# Reading an interface: a three-helix binder on a TipAS domain

## How the starting design sits

The target is a TipAS antibiotic-recognition domain-containing protein from Mycolicibacterium, and the binder is a minibinder of 83 residues. Everything here about structure or binding is inferred by computation; none of it has been observed in an experiment.

Target sequence: MLESSDANPGVPTVNASEAITLYLEHYPGRNDAEFLARYGADHTPAAEQLVRELLAEAMTVQPDWTRMSLNDAGDHVQSVMHERHPELSAEALASIGNYYTYLMR

Starting binder sequence: MSEEEIIRELIEEIKEVFKENAEGNPEFEAFGRSSIKQYKERLEKILKLPPEERREALAKFRAYLESRKAYLRKIFEEERKNQ

Here is the predicted structure of the unmutated complex.
């Protein structure tokens, strides 16, 4: 069984895991300049929309605060988002967890 | 006014901060709904504590919510500057 080397012409221009990780790189600080450099003026609006939609979804997750600590809730959000979006990388999920726990502290 | 009543008023005040600032932004609307649920559930948990623990827990939670309201106003002011 051979492992293939990948050149992927036609790969979508925005990968959600990369976009989330880059968007949140210095969170709670902003990363606007690096994000714009990565996606360019033509694609930045769509990439930002994708990230913001996924972050909004993460914020809808409802931990049981009678039982969970803040860190438990962050782990729970990551688990729910992974179940819903199996393509998200571990790094992107960790970025989402950090975003969630910062806002909900 | 009892500490519980003060806390319930603080939760309503924070709910109003979200209403004034999050309208039309799904991310911030979700954040607001989740925050209010968190505060109400934490209050419910505190109210079930033994009486000897409850007074201190209420005082700490009130202080948390007052600090939280100020933080949220600052976050929303910063968000407006970046639009």
């Amino acid at each position: 069984m051979l492992e293939s080397s990948d050149a992927n012409p036609g790969v979508p221009t925005v990968n959600a895991s990369e976009a989330i990780t880059l968007y949140l790189e210095h969170y709670p600080g902003r990363n606007d300049a690096e994000f714009l450099a990565r996606y360019g003026a033509d694609h930045t609006p769509a990439a930002e929309q994708l990230v913001r939609e996924l972050l909004a979804e993460a914020m809808t997750v409802q931990p049981d605060w009678t039982r969970m600590s803040l860190n438990d809730a962050g782990d729970h959000v990551q688990s729910v988002m992974h179940e819903r979006h199996p393509e998200l990388s571990a790094e992107a999920l960790a970025s989402i967890g950090n975003y969630y726990t910062y806002l909900m502290r | 006014m009892s500490e519980e009543e003060i806390i319930r008023e603080l939760i309503e005040e924070i709910k109003e901060v979200f209403k004034e600032n999050a309208e039309g932004n799904p991310e911030f609307e979700a954040f607001g709904r989740s925050s209010i649920k968190q505060y109400k559930e934490r209050l419910e948990k505190i109210l079930k504590l033994p009486p000897e623990e409850r007074r201190e827990a209420l005082a700490k939670f009130r202080a948390y919510l007052e600090s939280r309201k100020a933080y949220l106003r600052k976050i929303f002011e910063e968000e407006r500057k970046n639009q």

The binder presents helix 2 and helix 3 to the target. On helix 2, Glu27 forms a salt bridge with the target's Arg52, Phe31 packs against Met59, Leu103 and Met104, and Ser34 hydrogen-bonds to Gln62 and the backbone of Met59. Further along, Lys45 reaches Thr66, while Glu41 lies near the like-charged Asp64. On helix 3, Tyr64, Arg68 and Tyr71 gather around the target's last residues, ending at Arg105, and Asn82 rests on Arg30.

Each mutant below is built on the best design so far. If it is predicted to bind better, all its swaps are kept; if not, all are dropped.

## Helix 2 over Met59 and Gln62

Assuming the Ser34Met/Lys45Ser/Tyr71Asp/Asn82Ser mutant were built, would it beat the starting design at binding the target? Probably not; it is predicted to fall far short. Met34 keeps contact with Gln62 but loses both of serine's hydrogen bonds, and Ser45 no longer reaches Thr66. Asp71 does gain a salt bridge with Arg105, and Ser82 still rests on Arg30. A likely reason is that methionine's nonpolar side chain cannot replace serine's polar contacts.

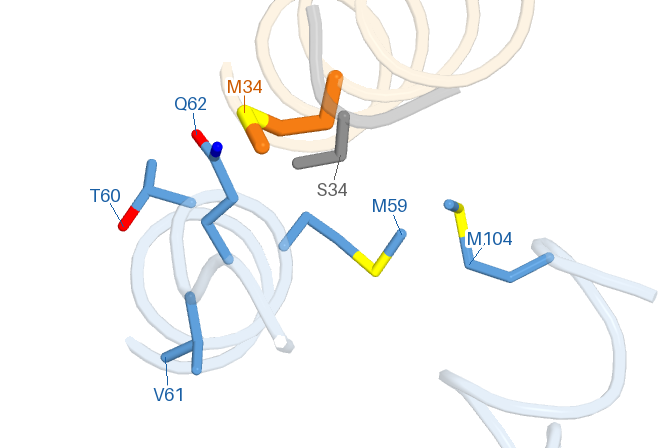
Close-up of Ser34Met near the target's Met59, Thr60, Val61, Gln62 and Met104, with the old side chain gray, the new one orange and the target blue. Only one of the repeated predictions is pictured each time, with dashes for its possible hydrogen bonds; a bond that most other predictions lack is treated as absent in the text.

Does Glu27Gln/Phe31Tyr/Ser34Thr/Glu41Val favour or disfavour binding to the target? It strongly disfavours binding, by prediction. Thr34 keeps serine's contacts, Tyr31 keeps phenylalanine's and adds a hydrogen bond to the backbone of Leu103, and Val41 packs on Trp65 and Thr66. The clear loss is at position 27, where Gln27 still touches Ala56 and Tyr99 but has no salt bridge with Arg52. Glutamine is neutral, which may explain part of the drop.

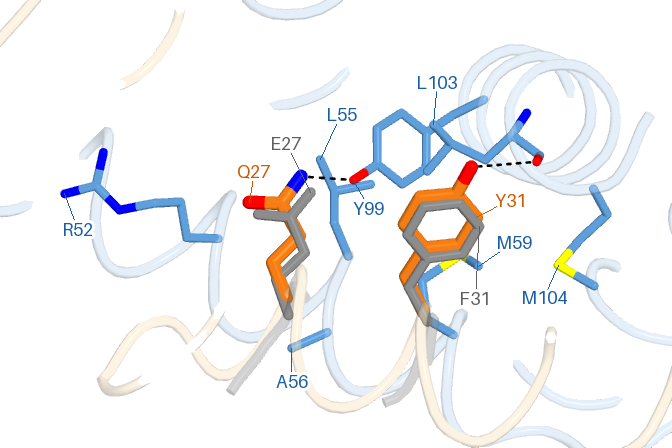
Close-up of Glu27Gln and Phe31Tyr near the target's Arg52, Leu55, Ala56, Met59, Tyr99, Leu103 and Met104.

True or false: Val17Leu/Phe31Leu/Arg68Ile/Ala70Val would boost the binder's affinity for the target. False; predicted affinity goes down sharply. The binder settles in a different pose, with Leu31 now against Ala56, Glu57 and Thr60. Positions 17 and 70 touch nothing steadily before or after. Arg68 had hydrogen bonds to the backbone of Leu103 and Arg105; Ile68 packs on Met59 and Met104 instead. Isoleucine's side chain cannot hydrogen-bond, a plausible part of the cost.

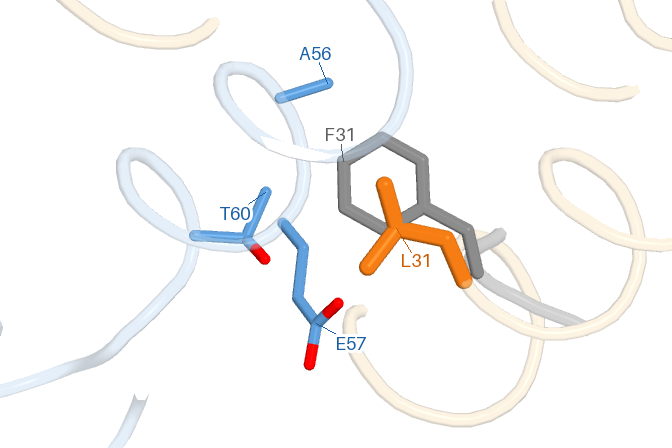
Close-up of Phe31Leu near the target's Ala56, Glu57 and Thr60, with the old binder laid onto the new pose.

## Helix 3 and the target's last residues

Assuming the Phe31Trp/Tyr39His/Arg68His/Tyr71His mutant were built, would it beat the best design so far? Most likely, yes; it is predicted to bind better, and all four swaps carry forward. Trp31 keeps phenylalanine's three neighbours, and His39 touches nothing steadily. His68 packs on Met104 and Arg105 and keeps a hydrogen bond to the backbone of Arg105. His71 adds Tyr102, through packing and a backbone hydrogen bond. Replacing Arg68 may also ease the like charge beside Arg105, though the four swaps cannot be separated.

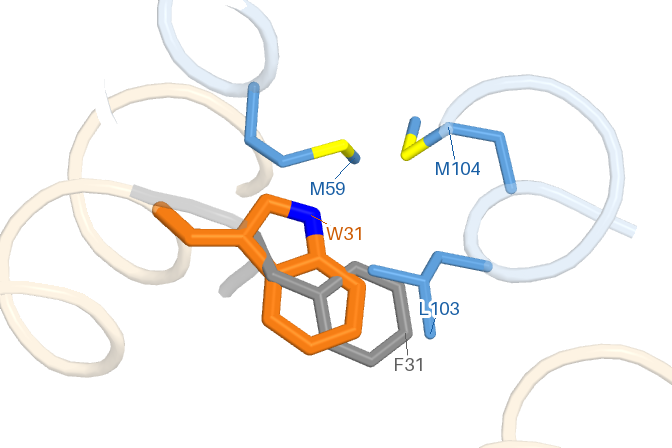
Close-up of Phe31Trp near the target's Met59, Leu103 and Met104.

Does Glu41Leu/Tyr64Phe/His71Asn/Lys74Val favour or disfavour binding? It strongly disfavours it, according to the model. Glu41 and Lys74 made only glancing contacts, so little is lost there directly. Phe64 gives up tyrosine's hydrogen bond to the backbone of Met104, and Asn71 holds Arg105 but lets go of Tyr102. Elsewhere, Glu27 loses its salt bridge with Arg52. Phenylalanine lacks tyrosine's hydroxyl, so the missing hydrogen bond is one likely contributor.

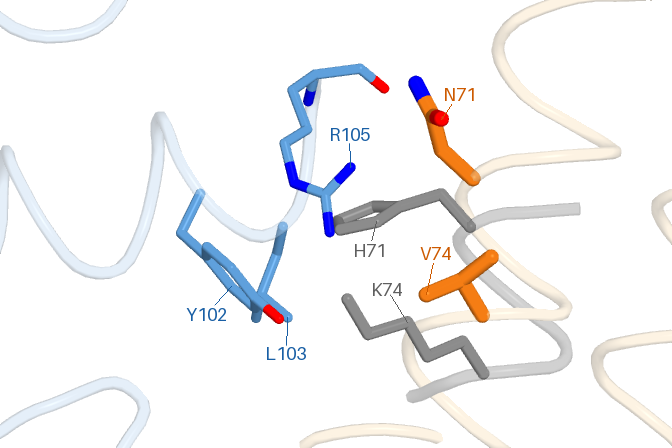
Close-up of His71Asn and Lys74Val near the target's Tyr102, Leu103 and Arg105.

## From Arg52 to Gln62

True or false: Glu27Asp/Lys37Arg/Arg42Ile/Asn82Leu would boost the binder's affinity for the target. False; predicted affinity falls heavily. Asp27 still packs on Arg52 and Ala56, but the salt bridge is gone. Arg37 merely grazes Gln62, where lysine had a hydrogen bond, and Leu82 has only a weak touch on Arg30. Ile42 still packs on Trp65. Aspartate has the right charge but a shorter side chain, which may be why it fails to pair with Arg52.

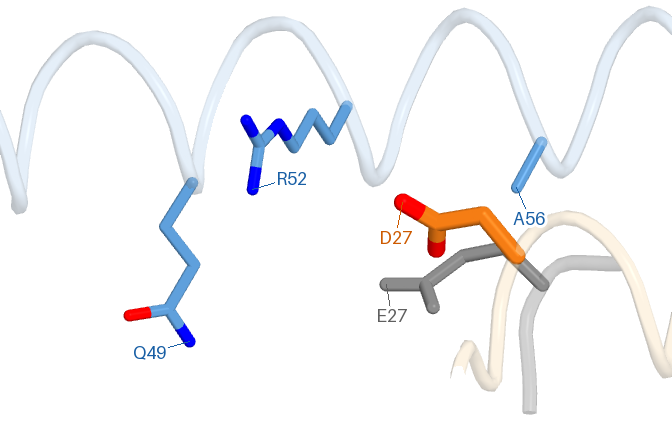
Close-up of Glu27Asp near the target's Gln49, Arg52 and Ala56.

Assuming the Asn25Ala/Ala30Asp/Ser34Asp/Asn82Ser mutant were built, would it beat the best design so far? Probably not; it is predicted to fall short. Asp34 still packs on Thr60 but loses serine's hydrogen bond to that residue's backbone. Ala25 and Asp30 give up slight contacts with Arg52 and Thr60, while Ser82 stays on Arg30. Two new negative charges beside the largely uncharged Met59–Thr60 stretch may be poorly matched.

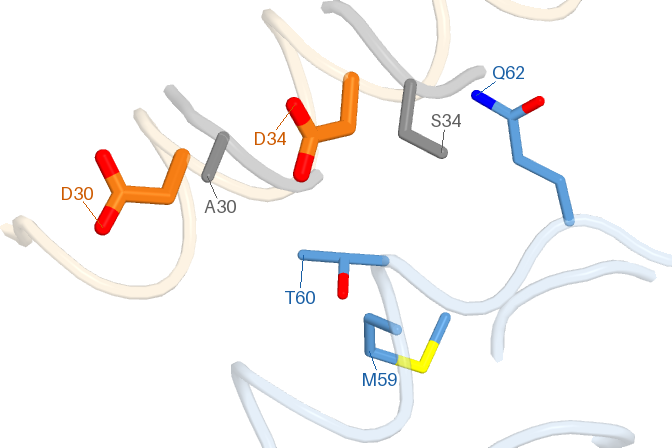
Close-up of Ser34Asp and Ala30Asp near the target's Met59, Thr60 and Gln62.

Does Glu27Ala/Ser34Ala/Lys37Arg/His71Gln favour or disfavour binding? It is predicted to disfavour it strongly. Ala27 has no salt bridge with Arg52, Ala34 no hydrogen bond to Thr60, and Gln71 keeps Arg105 but not Tyr102. Arg37 still packs on Gln62. His68 also loses its packing on Met104 and Arg105. Alanine is small and nonpolar, so it probably cannot do the polar work of glutamate or serine.

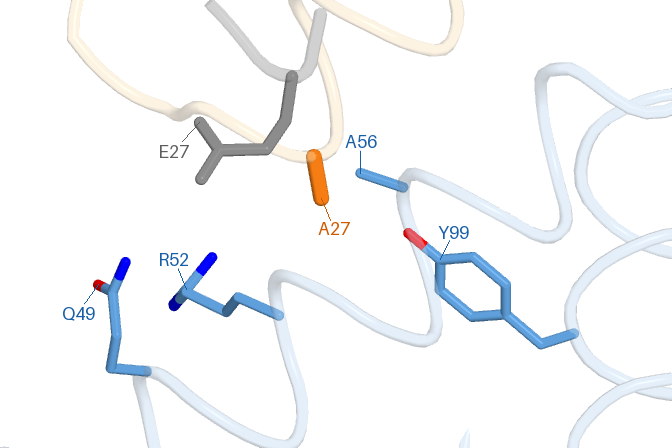
Close-up of Glu27Ala near the target's Gln49, Arg52, Ala56 and Tyr99.

## Around Tyr102 and Arg105

True or false: Lys37Tyr/Arg42Met/His68Trp/His71Tyr would boost the binder's affinity for the target. False; affinity is predicted to drop far. The swaps replace lysine's hydrogen bond to Gln62, arginine's packing on Trp65, and the two histidines' contacts with Tyr102, Met104 and Arg105. The model gives no trustworthy placement for this mutant, so its new contacts cannot be read. Three larger aromatic side chains may be hard to fit, but that is only a guess.

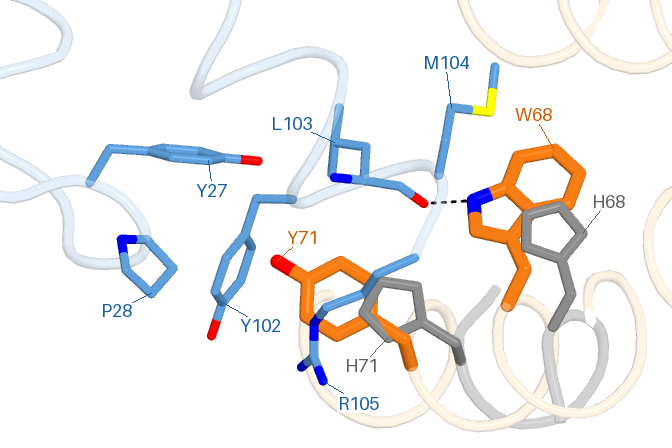
Close-up of His71Tyr and His68Trp near the target's Tyr27, Pro28, Tyr102, Leu103, Met104 and Arg105.

Assuming the Trp31Phe/Ser35Glu/Lys45Leu/His71Lys mutant were built, would it beat the best design so far? Probably not; the prediction puts it far behind. Before the swaps, Trp31 packs on Met59, Leu103 and Met104, Ser35 brushes Met104, Lys45 pairs with Asp64, and His71 holds Tyr102 and Arg105. Where the new side chains go is too uncertain to describe. Leucine cannot pair with Asp64's charge, which may be one cost among several.

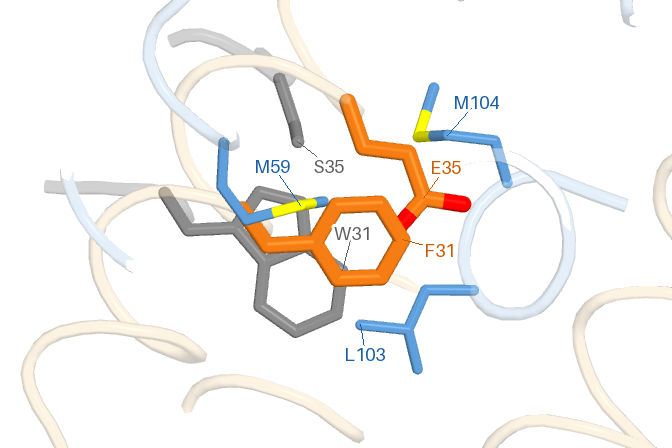
Close-up of Trp31Phe and Ser35Glu near the target's Met59, Leu103 and Met104.

Does Asn25Glu/Ala30Lys/Gln38Lys/His71Arg favour or disfavour binding? It strongly disfavours it, in the model's view. Asn25 and Ala30 have only light contacts to lose, with Arg52 and Thr60. Gln38 matters more, packing on Gln62 and hydrogen-bonding to Trp65, as does His71 at Tyr102 and Arg105. The mutant's own pose is unreliable. One plausible problem is the positive charge of Arg71, placed where the target already has Arg105.

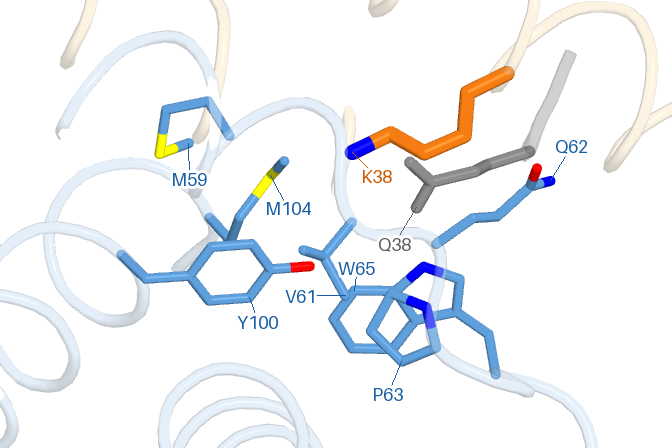
Close-up of Gln38Lys near the target's Met59, Val61, Gln62, Pro63, Trp65, Tyr100 and Met104.

True or false: Asn25Tyr/Gln38Leu/His68Glu/Ile75Glu would boost the binder's affinity for the target. False; predicted affinity goes down. There are gains: Tyr25 packs on Arg52, Leu38 on Trp65 and Met104, and Glu68 forms a salt bridge with Arg105. But the pose shifts, Trp31 leaves Met104, and Ser34 loses Thr60. Glu75 scarcely meets Tyr102, where Ile75 had packed on both Tyr102 and Leu103. A charged side chain is probably a poor substitute there.

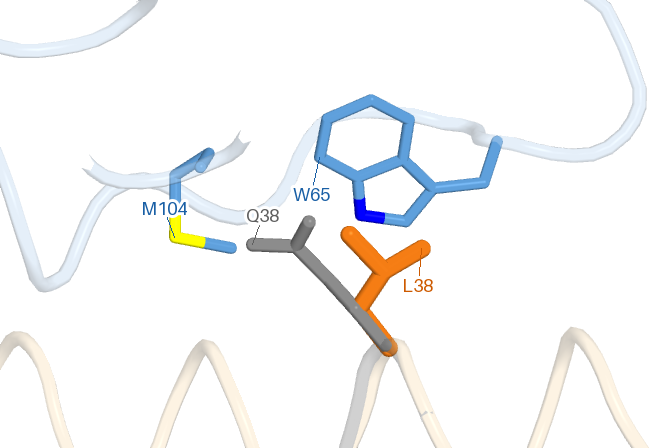
Close-up of Gln38Leu near the target's Trp65 and Met104, with the old binder laid onto the new pose.

## The Met59, Leu103 and Met104 patch

Assuming the Trp31Ile/Lys37Tyr/Tyr64Gln/Ile75Tyr mutant were built, would it beat the best design so far? Probably not; it is predicted to fall far short. The swaps touch four working positions: Trp31 on the patch itself, Lys37 at Gln62, Tyr64 at the backbone of Met104, and Ile75 on Tyr102 and Leu103. With no dependable pose for the mutant, the contacts cannot say which swap does the damage.

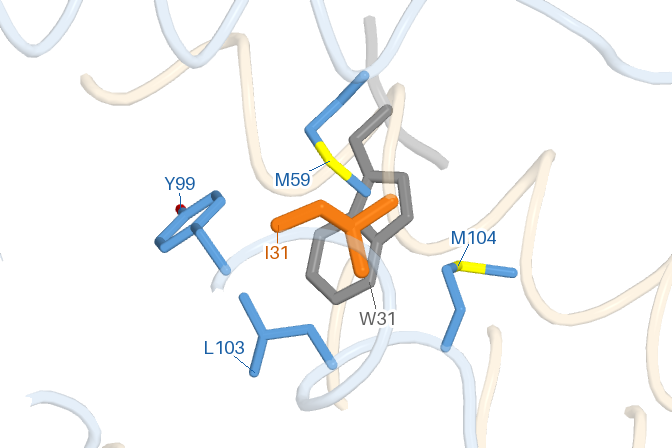
Close-up of Trp31Ile near the target's Met59, Tyr99, Leu103 and Met104.

Does Trp31Leu/Ser34Asn/Lys37Val/Tyr64Phe favour or disfavour binding? It disfavours it, by prediction. Leu31 keeps all three of tryptophan's neighbours, and Asn34 even adds hydrogen bonds to Gln62 and the backbone of Met59. The losses lie elsewhere: Val37 has no steady contact with Gln62, and Phe64 only skims Met104 and Arg105. Both replacements have nonpolar side chains that cannot hydrogen-bond, which may outweigh the gains.

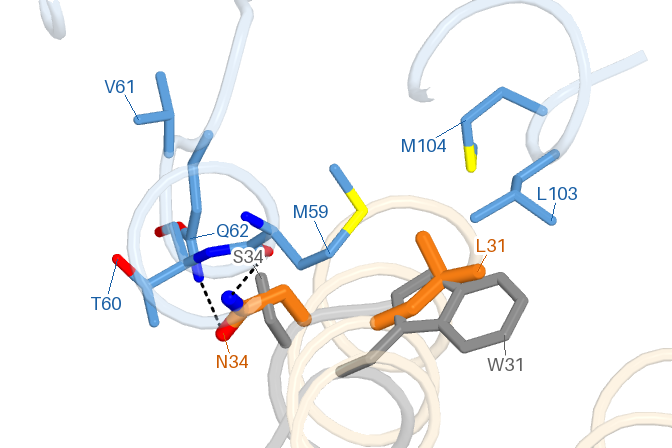
Close-up of Ser34Asn and Trp31Leu near the target's Met59, Thr60, Val61, Gln62, Leu103 and Met104.

True or false: Glu27Pro/Trp31Tyr/Glu41Tyr/His71Arg would boost the binder's affinity for the target. False; predicted affinity drops a long way. Tyr31 covers the same patch and adds a hydrogen bond to the backbone of Leu103, and Tyr41 packs on Thr66. Arg71 keeps its hold on Tyr102 but sits close to the like-charged Arg105. Pro27 packs on Arg52, Leu55 and Ala56 without a salt bridge. Proline has no charge to offer Arg52, a likely part of the loss.

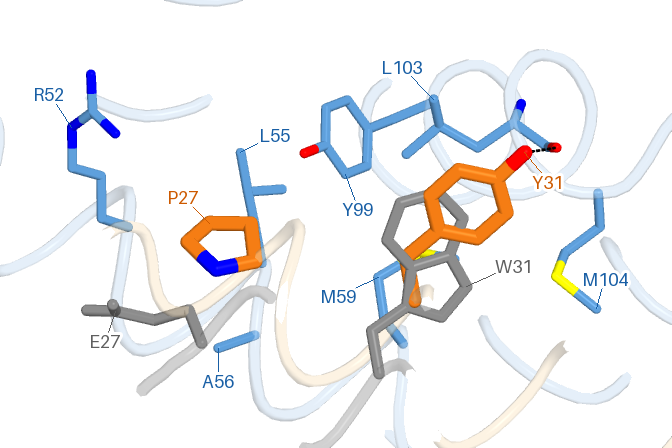
Close-up of Glu27Pro and Trp31Tyr near the target's Arg52, Leu55, Ala56, Met59, Tyr99, Leu103 and Met104.

Assuming the Trp31Leu/Gln38Ala/Asn82Gln/Gln83Met mutant were built, would it beat the best design so far? Most likely, yes; it is predicted to bind better, and its four swaps are kept. Leu31 holds the same three residues, Gln82 stays on Arg30, and Met83, in the end loop, touches nothing steadily. Ala38 gives up most of glutamine's contact with Gln62 and Trp65. Meanwhile Glu27 gains Leu55, Phe28 gains Leu103, and Ala30 gains Ala56. This extra packing may explain the gain, but no single swap can claim it.

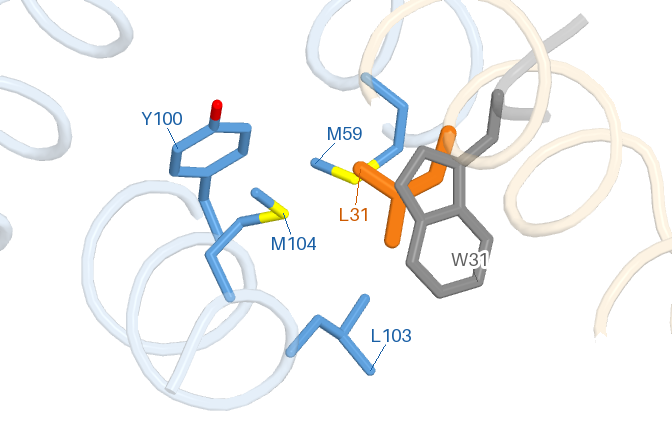
Close-up of Trp31Leu near the target's Met59, Tyr100, Leu103 and Met104.

## The rim of helix 2

Does Phe28Leu/Ala30Tyr/Lys37Gln/Tyr64Met favour or disfavour binding? It is predicted to disfavour it strongly. Phe28 packs on Leu103, Ala30 on Ala56 and Met59, and Lys37 on Gln62, while Tyr64 hydrogen-bonds to the backbone of Met104. The mutant's pose cannot be trusted, so the new contacts stay unknown. Tyrosine is far larger than alanine, and crowding at position 30 is a reasonable suspicion.

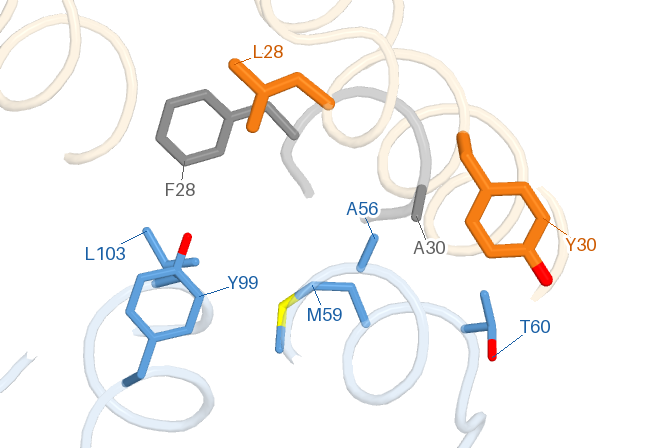
Close-up of Ala30Tyr and Phe28Leu near the target's Ala56, Met59, Thr60, Tyr99 and Leu103, with the variant laid onto the earlier design's pose.

True or false: Glu27Trp/His39Lys/Lys45Arg/Tyr64Val would boost the binder's affinity for the target. False; affinity is predicted to fall far. Glu27 has its salt bridge with Arg52 and packs on Leu55 and Ala56, Lys45 pairs with Asp64, and Tyr64 holds the backbone of Met104; His39 only brushes Met104. No new contacts can be read with confidence. Tryptophan is uncharged, so losing the partner for Arg52 is a likely cost.

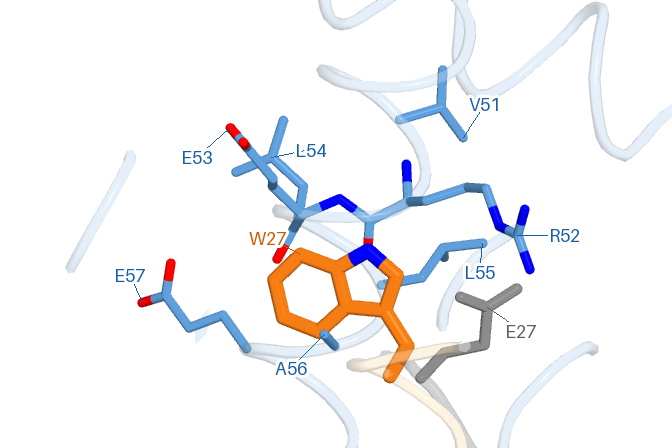
Close-up of Glu27Trp near the target's Val51, Arg52, Glu53, Leu54, Leu55, Ala56 and Glu57, with the variant laid onto the earlier design's pose.

Assuming the Asn25Asp/Pro26Lys/Ala38Ile/Arg42Trp mutant were built, would it beat the best design so far? Probably not; it is predicted to end up far behind. Asp25 gains a salt bridge with Arg52, and Trp42 packs on Trp65. Against that, Lys26 loses proline's packing on Arg52, Ile38 barely meets Gln62, and Ser34 and Ser35 lose their packing on Thr60 and Met104. Lysine shares Arg52's positive charge, which may make it unwelcome there.

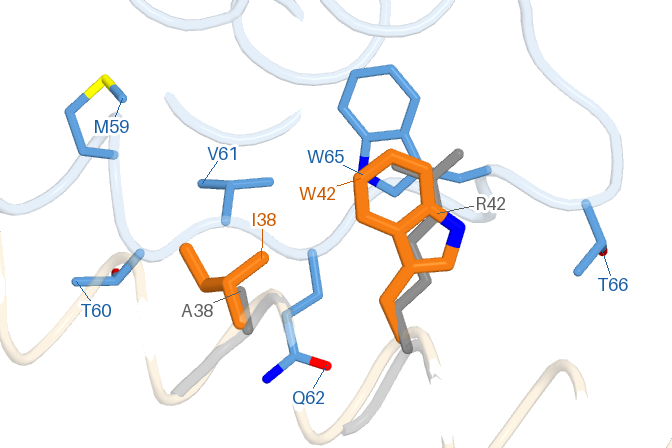
Close-up of Ala38Ile and Arg42Trp near the target's Met59, Thr60, Val61, Gln62, Trp65 and Thr66, with the old binder laid onto the new pose.

## What this target wants from a binder

The best design overall is the one carrying Phe31Leu, Gln38Ala, Tyr39His, Arg68His, Tyr71His, Asn82Gln and Gln83Met relative to the start. It is predicted to bind far better than the starting design.

Final binder sequence: MSEEEIIRELIEEIKEVFKENAEGNPEFEALGRSSIKAHKERLEKILKLPPEERREALAKFRAYLESHKAHLRKIFEEERKQM

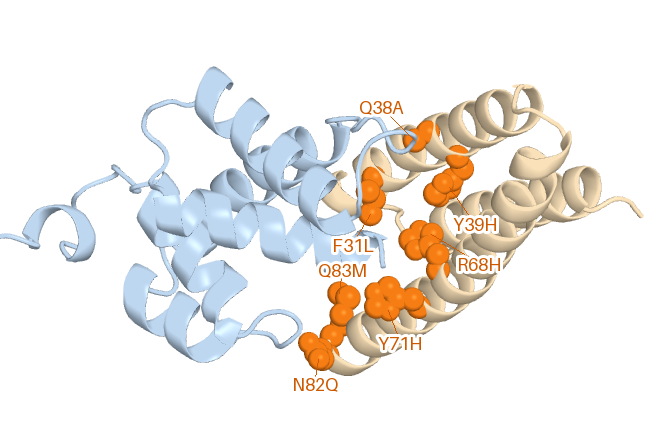
The whole final complex, with the target pale blue, the binder pale orange and the side chains that differ from the start shown as orange spheres.

The predictions favor a negative side chain long enough to reach Arg52: glutamate stays at position 27, and every mutant that replaces it does worse. Position 31 wants a nonpolar side chain against Met59, Leu103 and Met104. Leucine and tryptophan each appear in a winning combination, but leucine also appears in losing ones, so its partners matter. Nearby, small residues fit best so far: serine at 34, and alanine at 30 and 38.

At the target's end, tyrosine at 64 and histidines at 68 and 71 supply polar contacts to the backbone from Tyr102 to Arg105, while isoleucine at 75 packs on Tyr102 and Leu103. Lysine at 45 suits Asp64.

What to avoid, on these predictions, is removing the charge at 27, losing the hydroxyl at 64, putting a charge at 75, or adding positive charge at 71 beside Arg105. Since swaps always come in fours, each of these lessons is a lean, not a proof. A new contact is no guarantee either: several mutants gain a salt bridge or a hydrogen bond and are still predicted to bind worse.